Reading antibody mutations against ribosomal protein bS18

The target is small ribosomal subunit protein bS18: MEIKKTAKKACRFCEEKKDPSYKNYEELRQFMTERGKIIGRRQTGVCAKHQRMLSREIKRARQLALLPYLVA

The starting antibody Fv, numbered sequentially along each chain, is: VH: QVQLVQSGAEVKKPGASVKVSCKAFGYTFTDSFIHWVRQAPGQGLEWVGWILTIVDLTNYAQKFQGRVTMTRDTSISTAYMELSRLRSDDTAVYYCARASPAGGWNPILDYWGQGTMVTVSS VL: DIQMTQSPSSVSASVGDRVTIACRASQSIYNYLNWYQQRPGKAPQLLIYAASSLQSGVPSRFSGSGSGTDFTLTINSLQPEDFATYYCQQGFSARVTFGGGTKLEIK

Modelled complex:
Amino acid sequence: MEIKKTAKKACRFCEEKKDPSYKNYEELRQFMTERGKIIGRRQTGVCAKHQRMLSREIKRARQLALLPYLVA
Amino acid sequence: QVQLVQSGAEVKKPGASVKVSCKAFGYTFTDSFIHWVRQAPGQGLEWVGWILTIVDLTNYAQKFQGRVTMTRDTSISTAYMELSRLRSDDTAVYYCARASPAGGWNPILDYWGQGTMVTVSS
Amino acid sequence: DIQMTQSPSSVSASVGDRVTIACRASQSIYNYLNWYQQRPGKAPQLLIYAASSLQSGVPSRFSGSGSGTDFTLTINSLQPEDFATYYCQQGFSARVTFGGGTKLEIK
């Protein structure tokens, strides 16, 4: 039997039983690159449902100037 | 013409609280952040925090966490900063400043109030 | 928090001189750096935004340069009204920080 070679990252939002929110924009920032791109779920382990919510809430935070679109 | 007009000077005793107001003119108050910055006599500028006026969301410098409260009243285009448990090293001029709506995520403090002197003495 | 270090803390210069003030960030802030002038007894005034853009009404003898961590404010042909304290400010993080200031004294 082949041993699994990669550790599975657990979805933080599932484990904490909470949803992404623009009001917690500092937490959302952790899911963006230094230049402001949204990090894919493969790197963060966020599940598909929460990744969709995360993207939506980041876009709301951008519109409110709480988070960047792209850092020059 | 954009203008920020602050409340008058305050003299307080240690342990008291102070609430400074900042009334905005000449722009849509809910389009921007209001920042608060203080300056002790002979010292540099120290950021206290900001309030996003459209949704009443705040961020405070760690040094002031637990002692400062920033609020606003959009019906009169006025921002407030309240600092509690005052001590002598809180003696400073307190400024409000708007972040330019055109700056986006860059907090470009393009207009400043005249400042409010708060003196804390026993 | 992102630390902003200004140098020098003070400088003495003559009218007509070229003065350079440095500001260094503890991490890259890209071009999210703004400069302010504060004359004695007055509120600060925006001078330069986004590292190099001159605010409306600011004389062309002022210029800003730099990106990343190292930034410079330059005053060409110093005038008597330029006697003031200058502050840099980073806007990259959610919590704003200012440099310690540079006091410009005219000989």

Nothing here is measured in a laboratory; all structures and effects on binding are a model's predictions.

What does light A94Q do in CDR-L3? The mutant ranks higher and becomes the current lead. The alanine only grazes target Tyr25 and Glu26, whereas the longer glutamine hydrogen bonds to the backbone of target Ala65, which probably explains the gain.

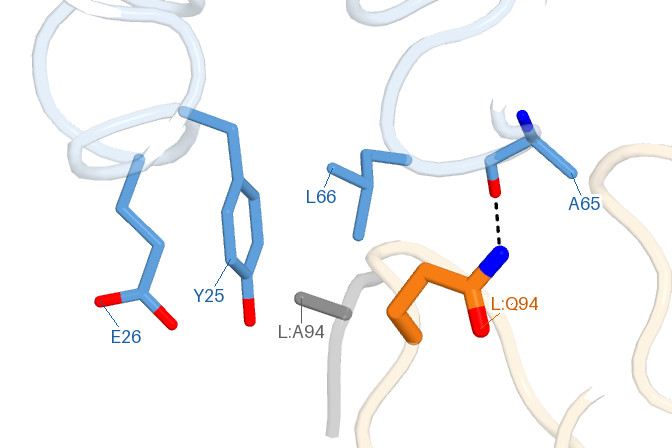
Light A94Q near target Tyr25, Glu26 and Ala65, with the old side chain gray, the new one orange and target residues blue. Only one of the repeated predictions is pictured each time, with dashes for its possible hydrogen bonds; only those that persist from model to model count as bonds in the text.

How do heavy A99G, heavy W105N and light Q94H fare together? By the model, this mutant is less likely to bind than the current lead. In CDR-H3, heavy Trp105 lies against target Leu66, Leu67, Pro68 and Val71 and bonds to the Leu66 backbone. Asparagine picks up target Ala65 but gives up Leu66 and Val71, and light Phe92 also leaves Val71. Light His94 trades the bond to target Ala65 for one to Leu66, while heavy position 99 stays out of steady contact. Losing the broad indole ring is a plausible cause, though not an isolated one.

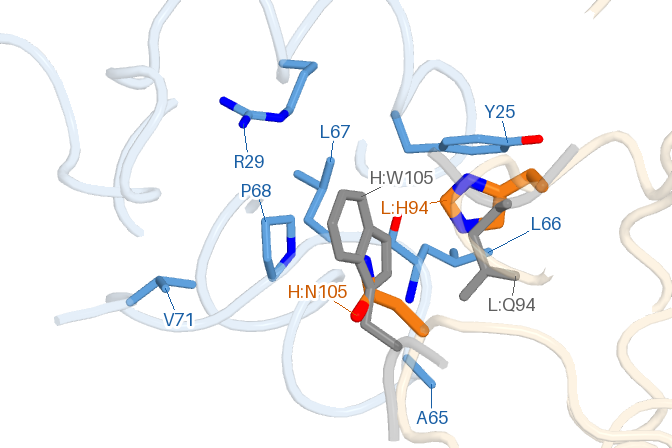
Heavy W105N and light Q94H with target Tyr25, Ala65 to Pro68, and Val71.

What about heavy L57Y in CDR-H2? It ranks far lower. The leucine nestles against target Tyr25 and Leu66, and a rigid ring may be too bulky there, but the model cannot place the mutant reliably enough to show its contacts.

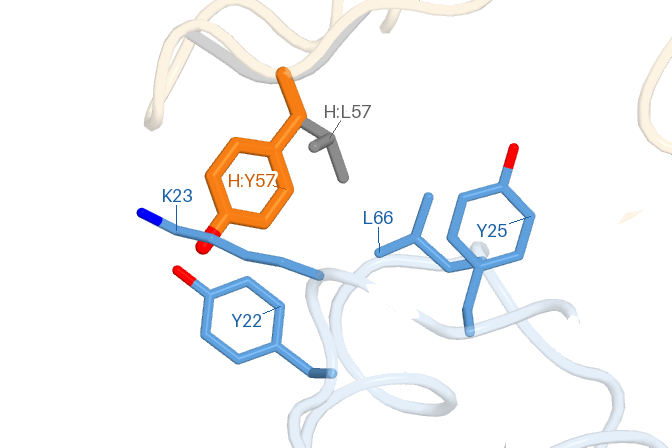
Heavy L57Y laid onto the earlier pose, beside target Tyr25 and Leu66.

What follows from heavy W105S, heavy N106R and light S53T? A far weaker binder is expected, with no dependable bound structure. Neither heavy Asn106 nor light Ser53 has a steady target partner, so suspicion falls on replacing the tryptophan with a small polar serine, although the other mutations may contribute.

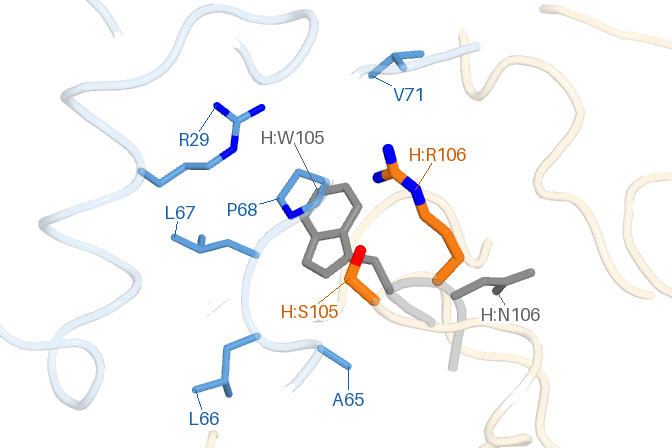
Heavy W105S and N106R near target Arg29, Leu66, Pro68 and Val71.

How does heavy I54V, in CDR-H2, compare? It ranks about level with the current lead, which stays. Both side chains merely brush target Leu64, so the missing methyl group seems to matter little.

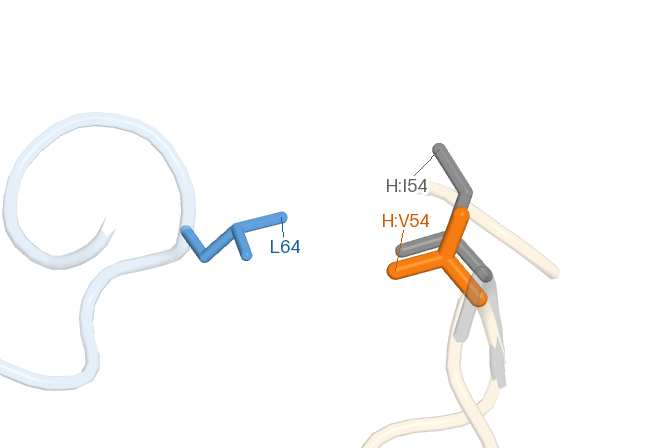
Heavy I54V beside target Leu64.

What happens with heavy F33Y, heavy I54L and light Y32S? The model finds binding far less likely and settles on no clear placement. In the current lead, heavy Phe33 of CDR-H1 rests on target Ala65 and Leu66, while the other two residues only skim the target. An added hydroxyl might be awkward to bury on that nonpolar patch, but the mutations' effects cannot be separated.

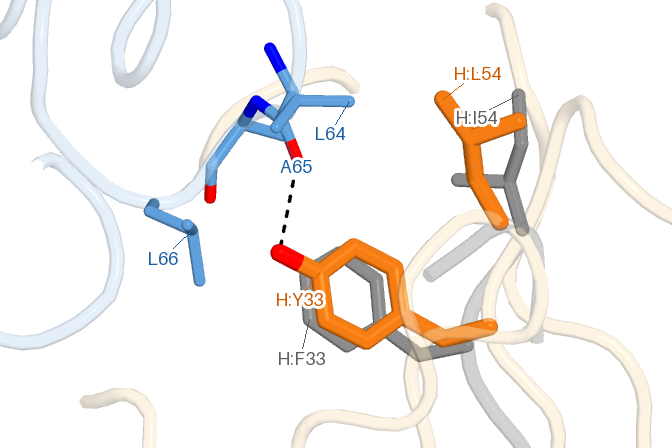
Heavy F33Y and I54L with target Leu64, Ala65 and Leu66.

And heavy W50V with heavy I54L and light Y32M? This mutant ranks far lower, and its position on the target is uncertain. Heavy Trp50 of CDR-H2 covers target Tyr25 and Leu66, a span valine probably cannot match. Heavy I54L and the loss of light Tyr32 recur from the previous mutant, so either could share the blame.

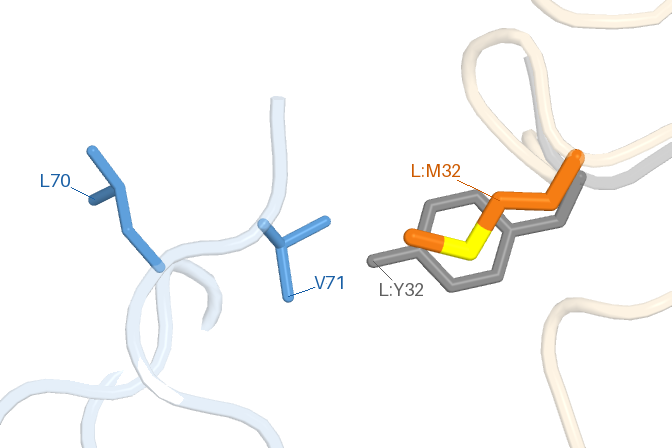
Light Y32M laid onto the earlier pose, near target Leu70 and Val71.

Where does the combination of heavy F33M, I54F and L57R land? It ranks far below the current lead, without a trustworthy pose. Heavy Phe33 and Leu57 both touch target Leu66 beforehand, and removing a ring while bringing charge and bulk nearby may disrupt that hydrophobic cluster.

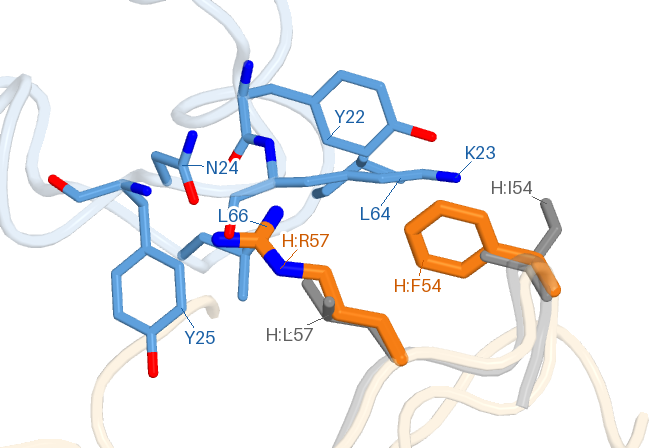
Heavy L57R and I54F overlaid on the earlier pose, with target Tyr25, Leu64 and Leu66.

What comes of heavy P101I in CDR-H3? It is expected to be a stronger binder and becomes the current lead, keeping light A94Q. Proline has no lasting target contact, but isoleucine reaches target Leu64, and burying these nonpolar side chains together likely helps. Elsewhere, light Tyr32 gains a hydrogen bond to the backbone of target Ala72, and heavy Trp105 shifts from target Leu66 to Ala65, losing its backbone bond.

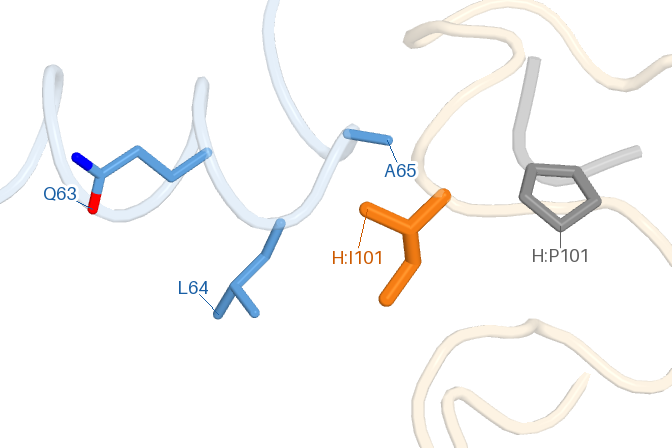
Heavy P101I with target Gln63, Leu64 and Ala65.

How does the model judge heavy L52V, V55Y and N59F, all in CDR-H2? It rates the mutant far less likely to bind and cannot position it with confidence. In the current lead, heavy Leu52 meets target Leu64 and Leu66, heavy Val55 meets target Tyr22, and heavy Asn59 hydrogen bonds to target Tyr25. Phenylalanine's side chain cannot make that bond, and the other size changes may spoil the fit.

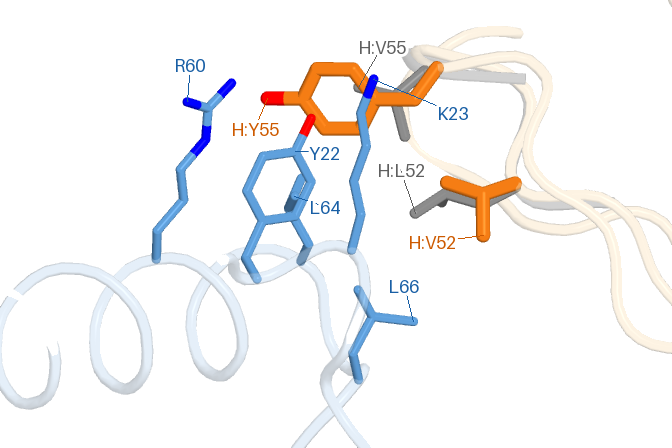
Heavy V55Y and L52V overlaid on the earlier pose, with target Tyr22, Leu64 and Leu66.

What does heavy I54M do? The ranking is essentially unchanged, and the current lead stays. Like isoleucine and valine, methionine hardly reaches target Leu64, suggesting a tolerant position at the interface's edge.

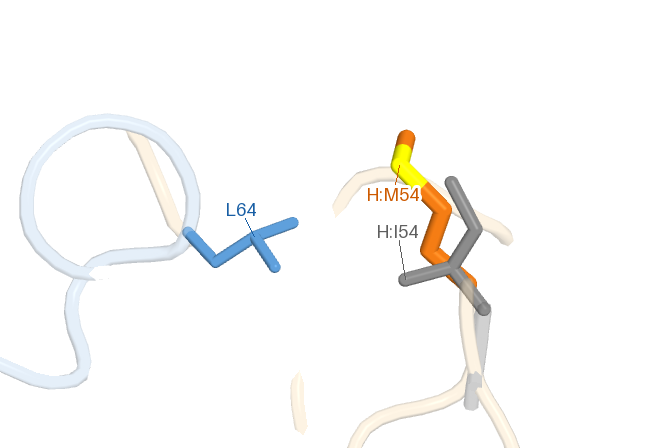
Heavy I54M beside target Leu64.

What about heavy W105Y? A weaker binder is predicted. Tyrosine keeps target Leu67 and Pro68 and adds Leu66, but lets go of Ala65 and Val71, while light Tyr32 loses its bond to target Ala72. The smaller ring appears to cover this loop less well.

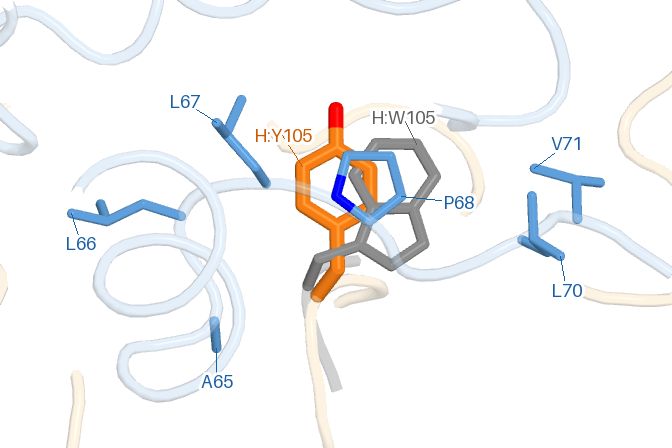
Heavy W105Y with target Ala65 to Pro68 and Val71.

How do heavy L52V, L57M and N59V fare? Together they rank far lower, leaving no reliable structure to inspect. Both original leucines touch target Leu66, and valine cannot replace the asparagine's hydrogen bond to target Tyr25. Hydrophobic character alone seems insufficient in CDR-H2.

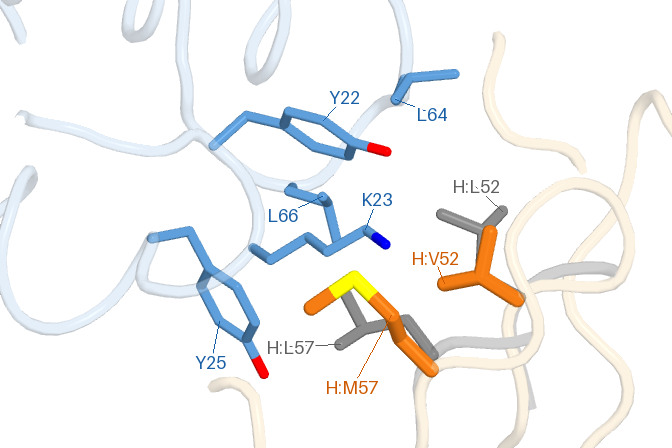
Heavy L57M and L52V laid onto the earlier pose, near target Tyr25, Leu64 and Leu66.

What is the effect of light Y30R in CDR-L1? Binding becomes far less likely, by the model. The tyrosine hydrogen bonds to target Glu34 and lies against Arg35, Val71 and Ala72. Arginine loses these contacts and puts its positive charge near target Arg35, so repulsion probably compounds the loss.

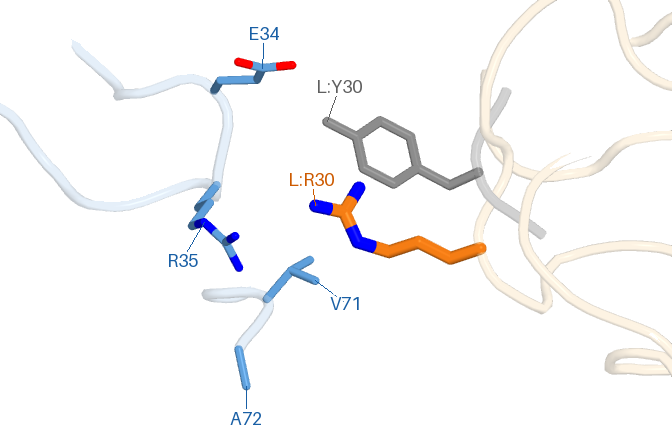
Light Y30R among target Glu34, Arg35, Val71 and Ala72.

Where does heavy W105M rank? It falls far below the current lead. Methionine retains target Ala65, Leu67 and Pro68 but misses Val71, and light Tyr30 loses its hold on target Glu34, Val71 and Ala72. The tryptophan may therefore help position the target's tail for the light chain.

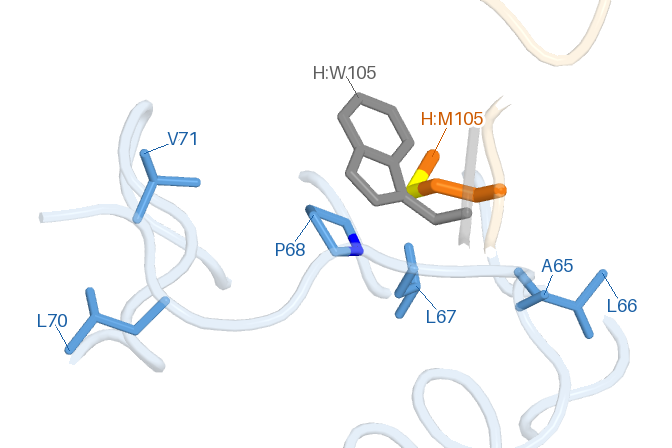
Heavy W105M with target Ala65 to Pro68 and Val71.

What happens with heavy T53I, heavy A99R and light F92I? The mutant is expected to bind more strongly, and all three mutations pass into the current lead. Unlike alanine, heavy Arg99 in CDR-H3 reaches the backbone of target Ala65 with a hydrogen bond, as light Gln94 gives up its own. Heavy Trp105 regains its bond to target Leu66. Heavy position 53 still has no steady contact, light Ile92 loses phenylalanine's contact with target Val71, and light Tyr32 releases target Ala72. The arginine is a plausible contributor, but no mutant tests it alone.

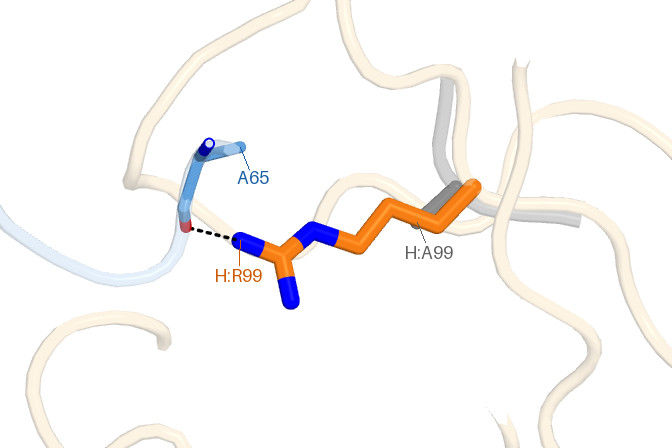
Heavy A99R beside target Ala65.

How does heavy L57K compare? It is predicted to be a far weaker binder. Lysine stays against target Lys23 and bonds to its backbone, but abandons leucine's contacts with target Tyr25 and Leu66. The new hydrogen bond apparently cannot repay the lost hydrophobic packing.

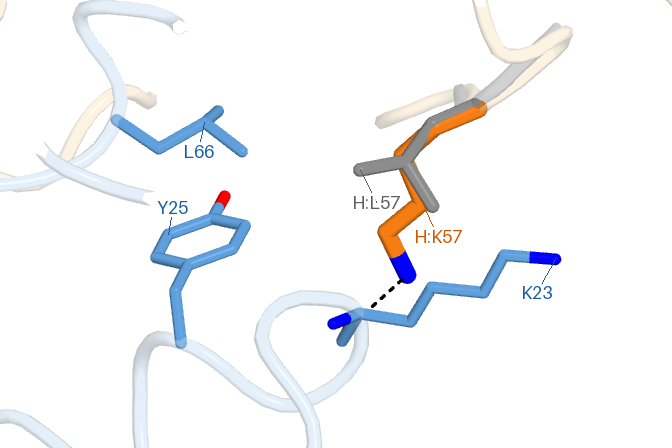
Heavy L57K with target Lys23, Tyr25 and Leu66.

The best design overall ranks far above the start and carries heavy T53I, A99R and P101I with light F92I and A94Q: VH: QVQLVQSGAEVKKPGASVKVSCKAFGYTFTDSFIHWVRQAPGQGLEWVGWILIIVDLTNYAQKFQGRVTMTRDTSISTAYMELSRLRSDDTAVYYCARRSIAGGWNPILDYWGQGTMVTVSS VL: DIQMTQSPSSVSASVGDRVTIACRASQSIYNYLNWYQQRPGKAPQLLIYAASSLQSGVPSRFSGSGSGTDFTLTINSLQPEDFATYYCQQGISQRVTFGGGTKLEIK

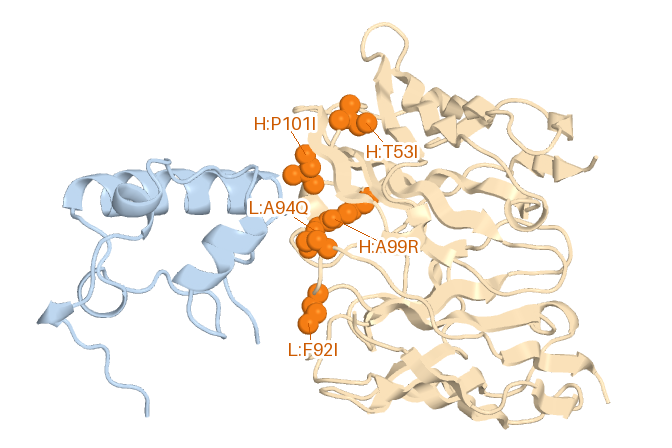
The whole final complex, with the target pale blue, the binder pale orange and side chains that differ from the start as orange spheres.

The predictions favor a closely fitted nonpolar surface around target Tyr25 and the stretch from Leu64 to Pro68. Aromatic heavy Phe33 and Trp50 and aliphatic heavy Leu52, Leu57 and Ile101 supply it, with heavy Trp105 extending to target Val71. Polar groups suit places where they find partners: heavy Asn59 at target Tyr25, heavy Arg99 at the target Ala65 backbone, light Tyr30 at target Glu34, and light Tyr32 at the target Leu70 backbone.

Single mutations give the clearest guidance, favoring leucine at heavy 57, isoleucine over proline at heavy 101, tryptophan at heavy 105, tyrosine at light 30 and glutamine over alanine at light 94, while heavy 54 accepts valine or methionine. The predictions argue against a smaller residue at heavy 105, a ring or positive charge at heavy 57, and a positive charge at light 30 facing target Arg35.